# Nanobody variants against a DUF2294 family protein

The target is a DUF2294 family protein from Actinomycetota.

Target sequence: MNAKATPGAGPRRPVAEVDAKPAASGIALAGGHLLSAISTSIVGILRDHYGRGPMRAKTYALDDIIVVVMRGSGFTPLEQTIMDSGEPDRVIAMREDFQRVMAERYKQTIEGLTGRNVLAFLSQAHVEPDITMEIFFVDRPLDGFGALELVEPE

Starting nanobody, numbered sequentially along the chain: EVQLLESGGGEVQPGGSLRLSCAASGFTLSESVTSWYRQAPGKQREWVSTILVLGRTLYAESVKGRFTISRDNAKNTLYLQMSSLRAEDTAVYYCAKSKFLFQIGGEDEVAYWGQGTLVTVKP

Backbone model:
């Protein structure tokens, strides 16, 4: 706890708020800590701009790919109305539009946490069950994560 | 300062048409989620239609096929074209700007409301 309360000074929020730059400046996150920081940051952006966040979020890294899988966000009242009218594809489309609006914020978060450049961003949403995937292709693999051999067709 | 000013309301016969306008200032419509709501006397305010940042449009089931939301980004103005009007469409219509960069979910997710414009469909 900061002994001196500094109102509005920087992002001095509860411990749940992660600064983009660690206090130790220059120390890169690695392993599970890095994946957890990515999940936390992406969920935070979603909550700030969508007003609702997932029950569960998990980040995977393999080769040059980083995937954030989010589950259990639930429907907003408007989304529920659209679902009740039998039009789930419209909810999917709205969520994908939102992800495109947010793409730059997500990419910057990944780049800041990983030190990589994001070459491509893909986003997909599914309802029933409620799943959203944010997929980042980076310019080089993250250190300490595995790789799979490609299966080339004969 | 964000302002939303509705106009275009009035009296109309059943089956008639009206076009509502909402002049926005203090923010850019094409970078926002904006909606129409309505409130009939003695009832809760209800969602009517939304246009999302990228231009996707959404409608309440009760107005689908009869109402069209649109915007003119050059004039920073939101529109609601209403046709095939019915007595149950009688209400004060409100323009609304969402707190968020996604669809408006409920009244508590609205950042700014207009003053409203009355639409009366004669019995």
């Amino acid at each position: 706890m900061n002994a001196k309360a500094t109102p509005g000074a920087g992002p001095r929020r509860p411990v749940a708020e992660v600064d983009a730059k660690p206090a130790a400046s220059g120390i890169a996150l690695a392993g599970g800590h890095l994946l957890s920081a990515i999940s936390t940051s992406i969920v935070g952006i979603l909550r700030d701009h969508y007003g609702r966040g997932p029950m569960r979020a998990k980040t995977y890294a393999l080769d040059d790919i980083i995937v954030v899988v989010m589950r259990g966000s639930g429907f907003t009242p408007l989304e529920q109305t659209i679902m009740d009218s039998g039009e789930p594809d419209r909810v999917i489309a709205m969520r994908e539009d939102f992800q495109r609006v947010m793409a730059e914020r997500y990419k910057q978060t990944i780049e800041g946490l990983t030190g990589r450049n994001v070459l491509a961003f893909l986003s997909q949403a599914h309802v029933e069950p409620d799943i959203t995937m944010e997929i980042f292709f980076v310019d080089r693999p993250l250190d300490g994560f595995g790789a799979l051999e490609l299966v080339e067709p004969e | 300062e964000v302002q939303l000013l509705e106009s275009g309301g009035g009296e109309v016969q059943p089956g008639g048409s009206l076009r509502l306008s909402c002049a926005a200032s203090g923010f850019t419509l094409s970078e926002s989620v904006t909606s129409w709501y309505r409130q009939a006397p003695g009832k809760q305010r209800e969602w009517v239609s939304t246009i999302l940042v990228l231009g996707r449009t959404l409608y309440a089931e009760s107005v689908k096929g009869r109402f069209t939301i649109s915007r003119d980004n050059a004039k920073n103005t939101l529109y609601l074209q209403m046709s095939s009007l019915r007595a149950e469409d009688t209400a004060v219509y409100y323009c609304a700007k969402s707190k968020f960069l996604f669809q408006i979910g409920g009244e508590d997710e609205v950042a700014y409301w207009g003053q409203g414009t009355l639409v009366t469909v004669k019995p």

All structures and outcomes here come from computation rather than measurement.

## 1. Gln103Arg

Problem: With Gln103Arg in the binder's CDR3, is binding tightened or loosened?

Solution: Loosened, by prediction. Gln103 hydrogen-bonds to target Thr76, whereas the mutant cannot be placed reliably on the target. The longer, charged arginine may suit this spot poorly. The starting design remains the parent.

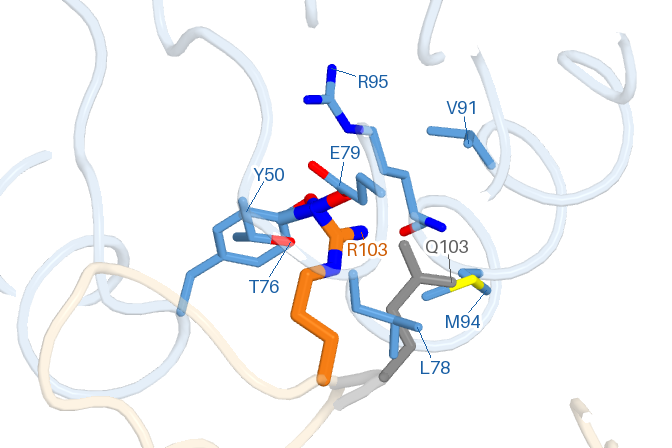
Gln103Arg near target Thr76, Leu78 and Glu79, with the old side chain gray, the new one orange and target residues blue. Here and below, any dashes link polar atoms that lie close in one sampled model; some don't hold up in repeat predictions, and the text doesn't count them.

## 2. Phe100Trp

Problem: What would you expect from Phe100Trp in CDR3?

Solution: Expect stronger binding, probably. Phenylalanine rests against target His49, Tyr50 and Gly51. Tryptophan keeps these contacts and adds Asp48, so its broader ring plausibly covers this helix end better. The mutant becomes the parent.

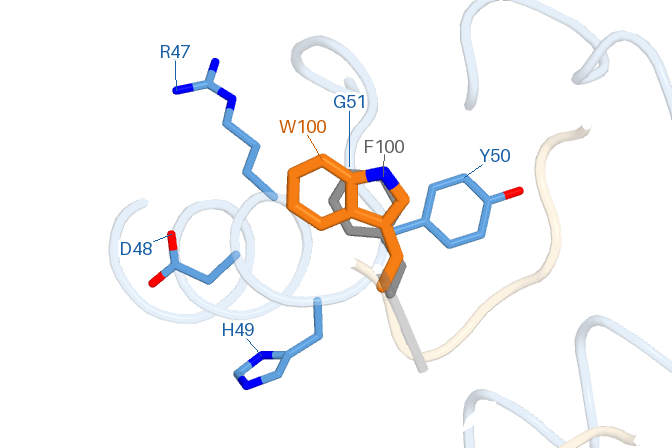
Phe100Trp beside target Asp48, His49, Tyr50 and Gly51.

## 3. Phe102Tyr

Problem: Does the CDR3 mutant Phe102Tyr gain or lose affinity?

Solution: It gains predicted affinity. Both rings nestle among target Tyr50, Glu79, Met94, Arg95 and Phe98, but tyrosine also hydrogen-bonds to Glu79. Its hydroxyl probably helps an aromatic ring fit beside that carboxylate. Tyr102 is carried forward.

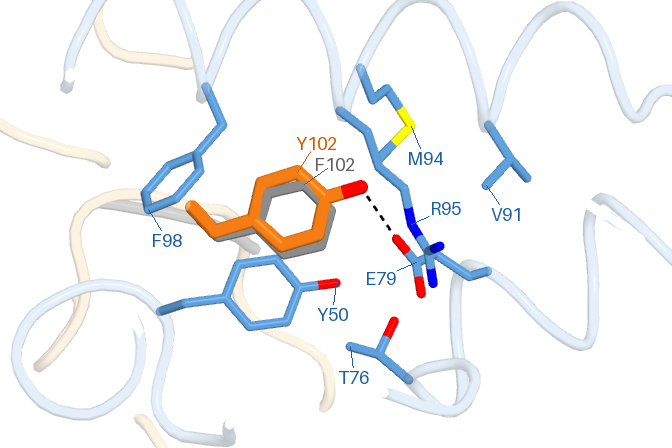
Phe102Tyr among target Tyr50, Glu79, Met94 and Phe98.

## 4. Gly106Glu

Problem: Describe how the CDR3 mutant Gly106Glu binds compared with the parent.

Solution: It is predicted to bind more tightly. Glycine makes no consistent target contact, while glutamate leans on target Pro77. No salt bridge appears, so added packing or a less flexible loop may be responsible. Glu106 is kept.

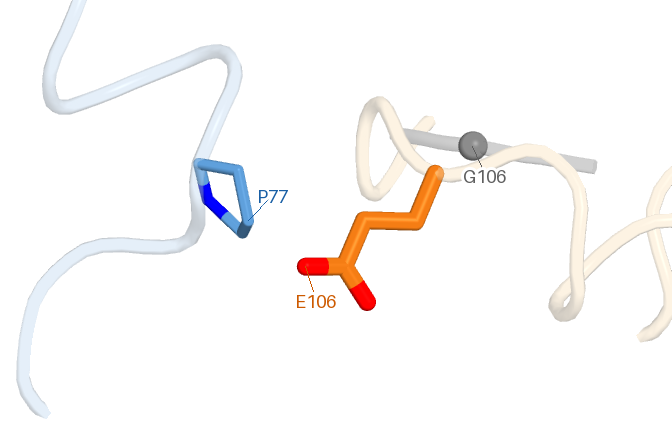
Gly106Glu next to target Pro77.

## 5. Arg56Lys

Problem: Does Arg56Lys in CDR2 tighten or loosen binding?

Solution: It greatly loosens modelled binding. Arg56 touches target Ala93 and forms a salt bridge with Asp97, despite lying near target Arg100. The mutant finds no convincing bound position. Lysine retains the charge, suggesting that arginine's reach or flat, hydrogen-bonding tip matters. Arg56 stays.

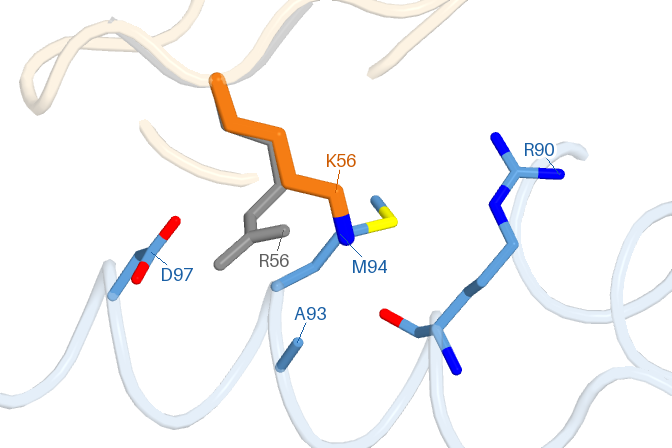
Arg56Lys overlaid on the parent's pose, near target Ala93 and Asp97.

## 6. Tyr102Lys

Problem: What would you expect if the binder carried Tyr102Lys?

Solution: Expect much weaker binding. The ring that meets target Tyr50, Met94 and Phe98 is gone, and the complex becomes uncertain. Although lysine could in principle pair with target Glu79, its charge probably sits badly among those nonpolar surfaces and near target Arg95. The parent is unchanged.

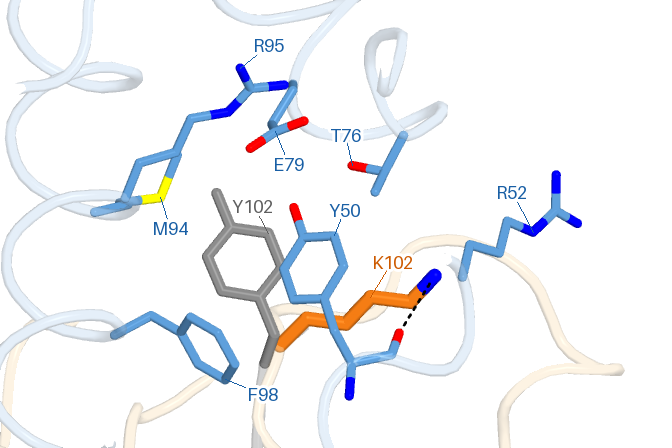
Tyr102Lys among target Tyr50, Glu79, Arg95 and Phe98.

## 7. Leu54Asp

Problem: Explain whether the CDR2 mutant Leu54Asp gains or loses affinity.

Solution: Predicted affinity falls sharply. Leu54 lies along a target helix, against Asp97, Arg100 and Val101, while the mutant has no dependable placement. Aspartate likely sacrifices nonpolar contact and repels target Asp97. Leucine is retained.

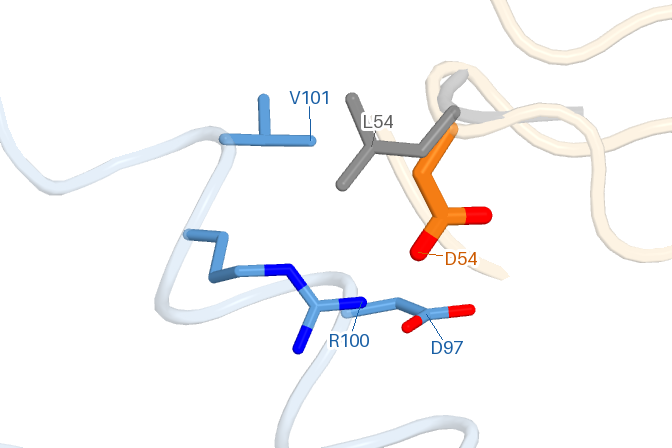
Leu54Asp overlaid on the parent's pose, beside target Asp97, Arg100 and Val101.

## 8. Leu101Tyr

Problem: How does the CDR3 mutant Leu101Tyr bind relative to the parent?

Solution: Far more weakly, as modelled. Leu101 touches target His49 and Phe98, and its backbone hydrogen-bonds to that of His49. With tyrosine, no clear binding arrangement emerges, perhaps because the ring is too bulky. The replacement is dropped.

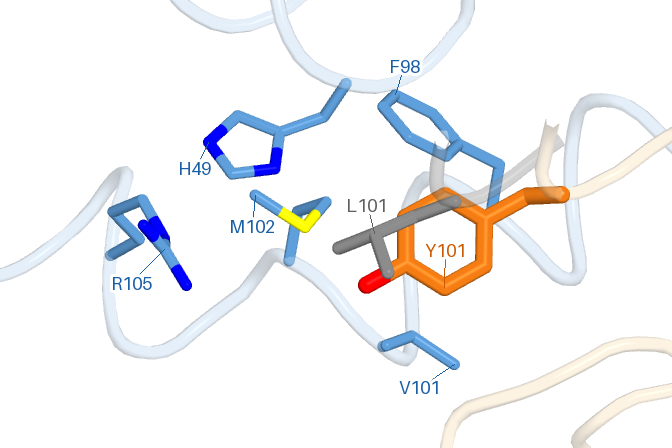
Leu101Tyr near target His49, Phe98 and Met102.

## 9. Leu101Phe

Problem: With Leu101Phe in the binder, is binding tightened or loosened?

Solution: Greatly loosened, the prediction says. The mutant's position is too uncertain to show whether leucine's contacts with target His49 and Phe98 survive. Phenylalanine lacks tyrosine's hydroxyl, so ring size or shape is the likelier shared difficulty. Leu101 stays.

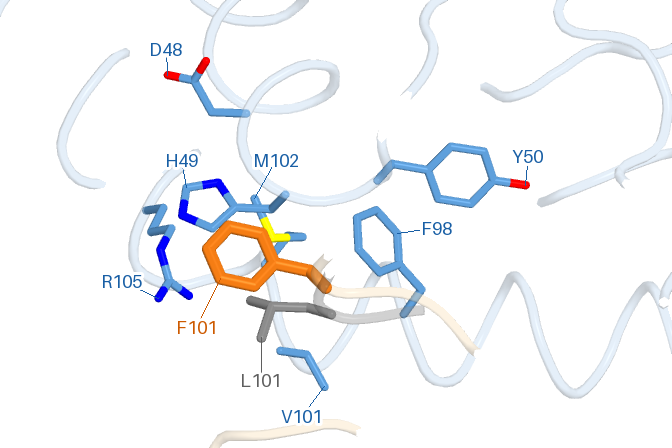
Leu101Phe overlaid on the parent's pose, near target His49 and Phe98.

## 10. Leu58Phe

Problem: What should you expect from Leu58Phe in CDR2?

Solution: Expect weaker binding. Leucine touches target Met94, and phenylalanine reaches Leu78, Ile82 and Arg90 as well. These wider contacts do not explain the loss, but they show that touching more need not help. The parent keeps leucine.

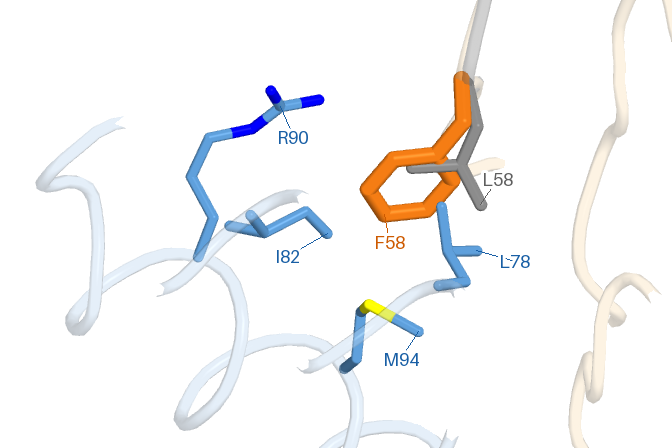
Leu58Phe near target Leu78, Ile82, Arg90 and Met94, with the parent overlaid on the mutant's pose.

## 11. Tyr102Phe

Problem: Does the binder, now carrying Glu106, gain or lose affinity with Tyr102Phe?

Solution: It loses a great deal of predicted affinity. The ring stays against target Tyr50, Glu79, Met94 and Phe98, trading Arg95 for Thr76, but the hydrogen bond to Glu79 disappears. So does a backbone hydrogen bond between binder Ile104 and target Leu78, suggesting a shift further along the loop. Tyr102 remains.

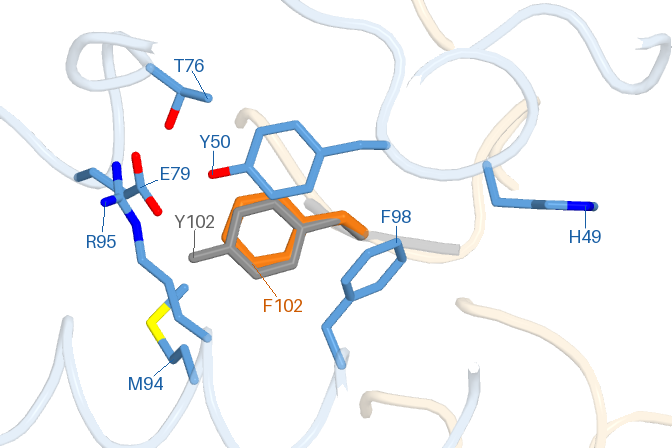
Tyr102Phe among target Tyr50, Thr76, Glu79 and Phe98.

## 12. Ile104Trp

Problem: Describe how the CDR3 mutant Ile104Trp compares with the parent.

Solution: Its computed binding is tighter. Tryptophan preserves isoleucine's contact with target Thr76 and the backbone hydrogen bond to Leu78. It also spreads over target Tyr50, Gly51 and Arg52 and hydrogen-bonds to the Tyr50 backbone. A broad ring with an NH donor seems well matched here. Trp104 joins the parent.

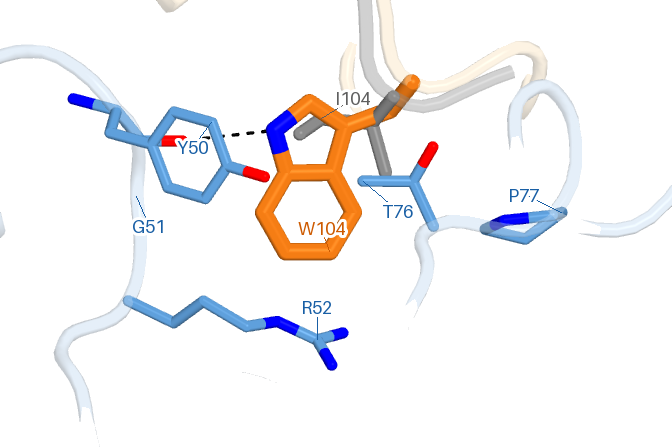
Ile104Trp beside target Tyr50, Gly51, Arg52 and Thr76.

## 13. Leu52Val

Problem: Is binding tightened or loosened by Leu52Val in CDR2?

Solution: Loosened severely, by prediction. Leu52 only grazes target Met94 and Asp97, yet the mutant lacks a credible bound position. Such light contacts do not account for the result; leucine may instead support the shape of CDR2. It is retained.

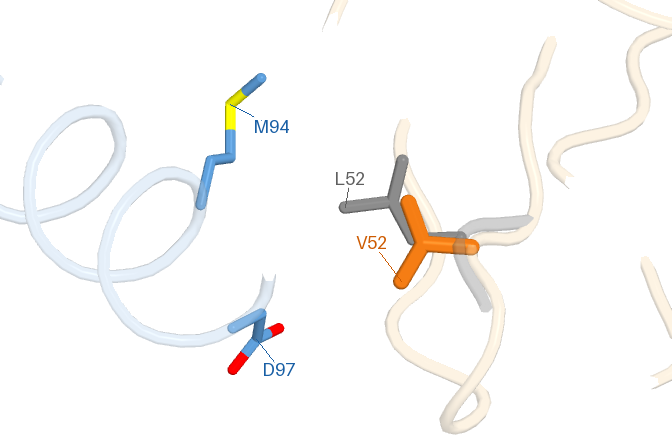
Leu52Val overlaid on the parent's pose, near target Met94 and Asp97.

## 14. Tyr102Met

Problem: What would you expect if Tyr102Met were applied to the binder?

Solution: Expect roughly unchanged binding. Methionine keeps contact with target Tyr50, Met94 and Phe98 but gives up Glu79 and Arg95, while binder Trp104 picks up target Pro77. The Glu79 hydrogen bond thus appears dispensable, perhaps because a flexible nonpolar chain adapts where a rigid ring cannot. The parent keeps tyrosine.

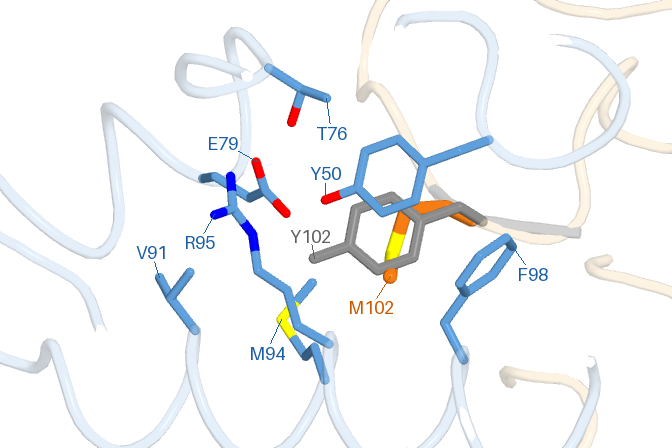
Tyr102Met among target Tyr50, Glu79, Met94 and Phe98.

## 15. Tyr102Phe

Problem: With Trp104 now in the parent, does Tyr102Phe gain or lose affinity?

Solution: It loses predicted affinity, though less heavily than before. Phenylalanine keeps tyrosine's neighbours and adds target Thr76, and binder Arg56 gains contact with target Met94. The hydrogen bond to target Glu79 is missing, again suggesting that a ring here benefits from a hydroxyl. Tyr102 stays.

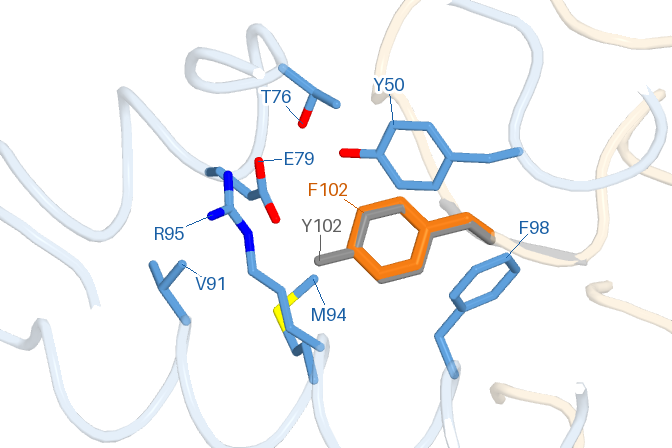
Tyr102Phe near target Thr76, Glu79, Met94 and Arg95.

## 16. Leu101Tyr

Problem: How does Leu101Tyr affect binding in the parent that carries Trp104?

Solution: Predicted binding is again far weaker. Leucine still contacts target His49 and Phe98, with its backbone bonded to His49, whereas the mutant cannot be positioned with confidence. An aromatic ring apparently still does not fit. The replacement is dropped.

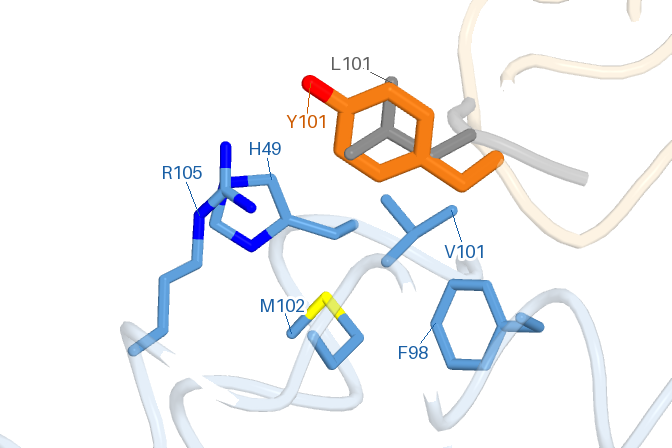
Leu101Tyr overlaid on the parent's pose, near target His49, Phe98 and Met102.

## The resulting design

The best design combines Phe100Trp, Phe102Tyr, Ile104Trp and Gly106Glu. It has a confidently modelled interface and is predicted to bind far better than the start.

Final sequence: EVQLLESGGGEVQPGGSLRLSCAASGFTLSESVTSWYRQAPGKQREWVSTILVLGRTLYAESVKGRFTISRDNAKNTLYLQMSSLRAEDTAVYYCAKSKWLYQWGEEDEVAYWGQGTLVTVKP

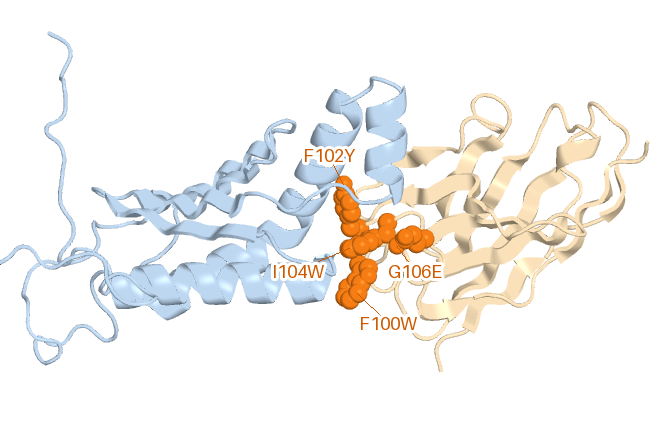
The final complex, with the target pale blue, the binder pale orange and the replaced side chains as orange spheres.

## What this target wants from a binder

In CDR3, the predictions favor tryptophans at binder positions 100 and 104, covering the surface around target Tyr50 and Gly51. Between them they favor leucine at 101 and tyrosine or methionine at 102, both positions meeting target Phe98. Backbone hydrogen bonds tie positions 101 and 104 to target His49 and Leu78. Binder Gln103 ends up against target Leu78, and Glu106 against target Pro77.

In CDR2, they favor Arg56 paired with target Asp97, and leucines at 52, 54 and 58 beside the same helix.

They argue against aromatic rings at binder position 101, phenylalanine at 58 or 102, and the new charges of Asp54, Lys102 or Arg103. Even the conservative-looking Arg56Lys and Leu52Val carry large predicted penalties.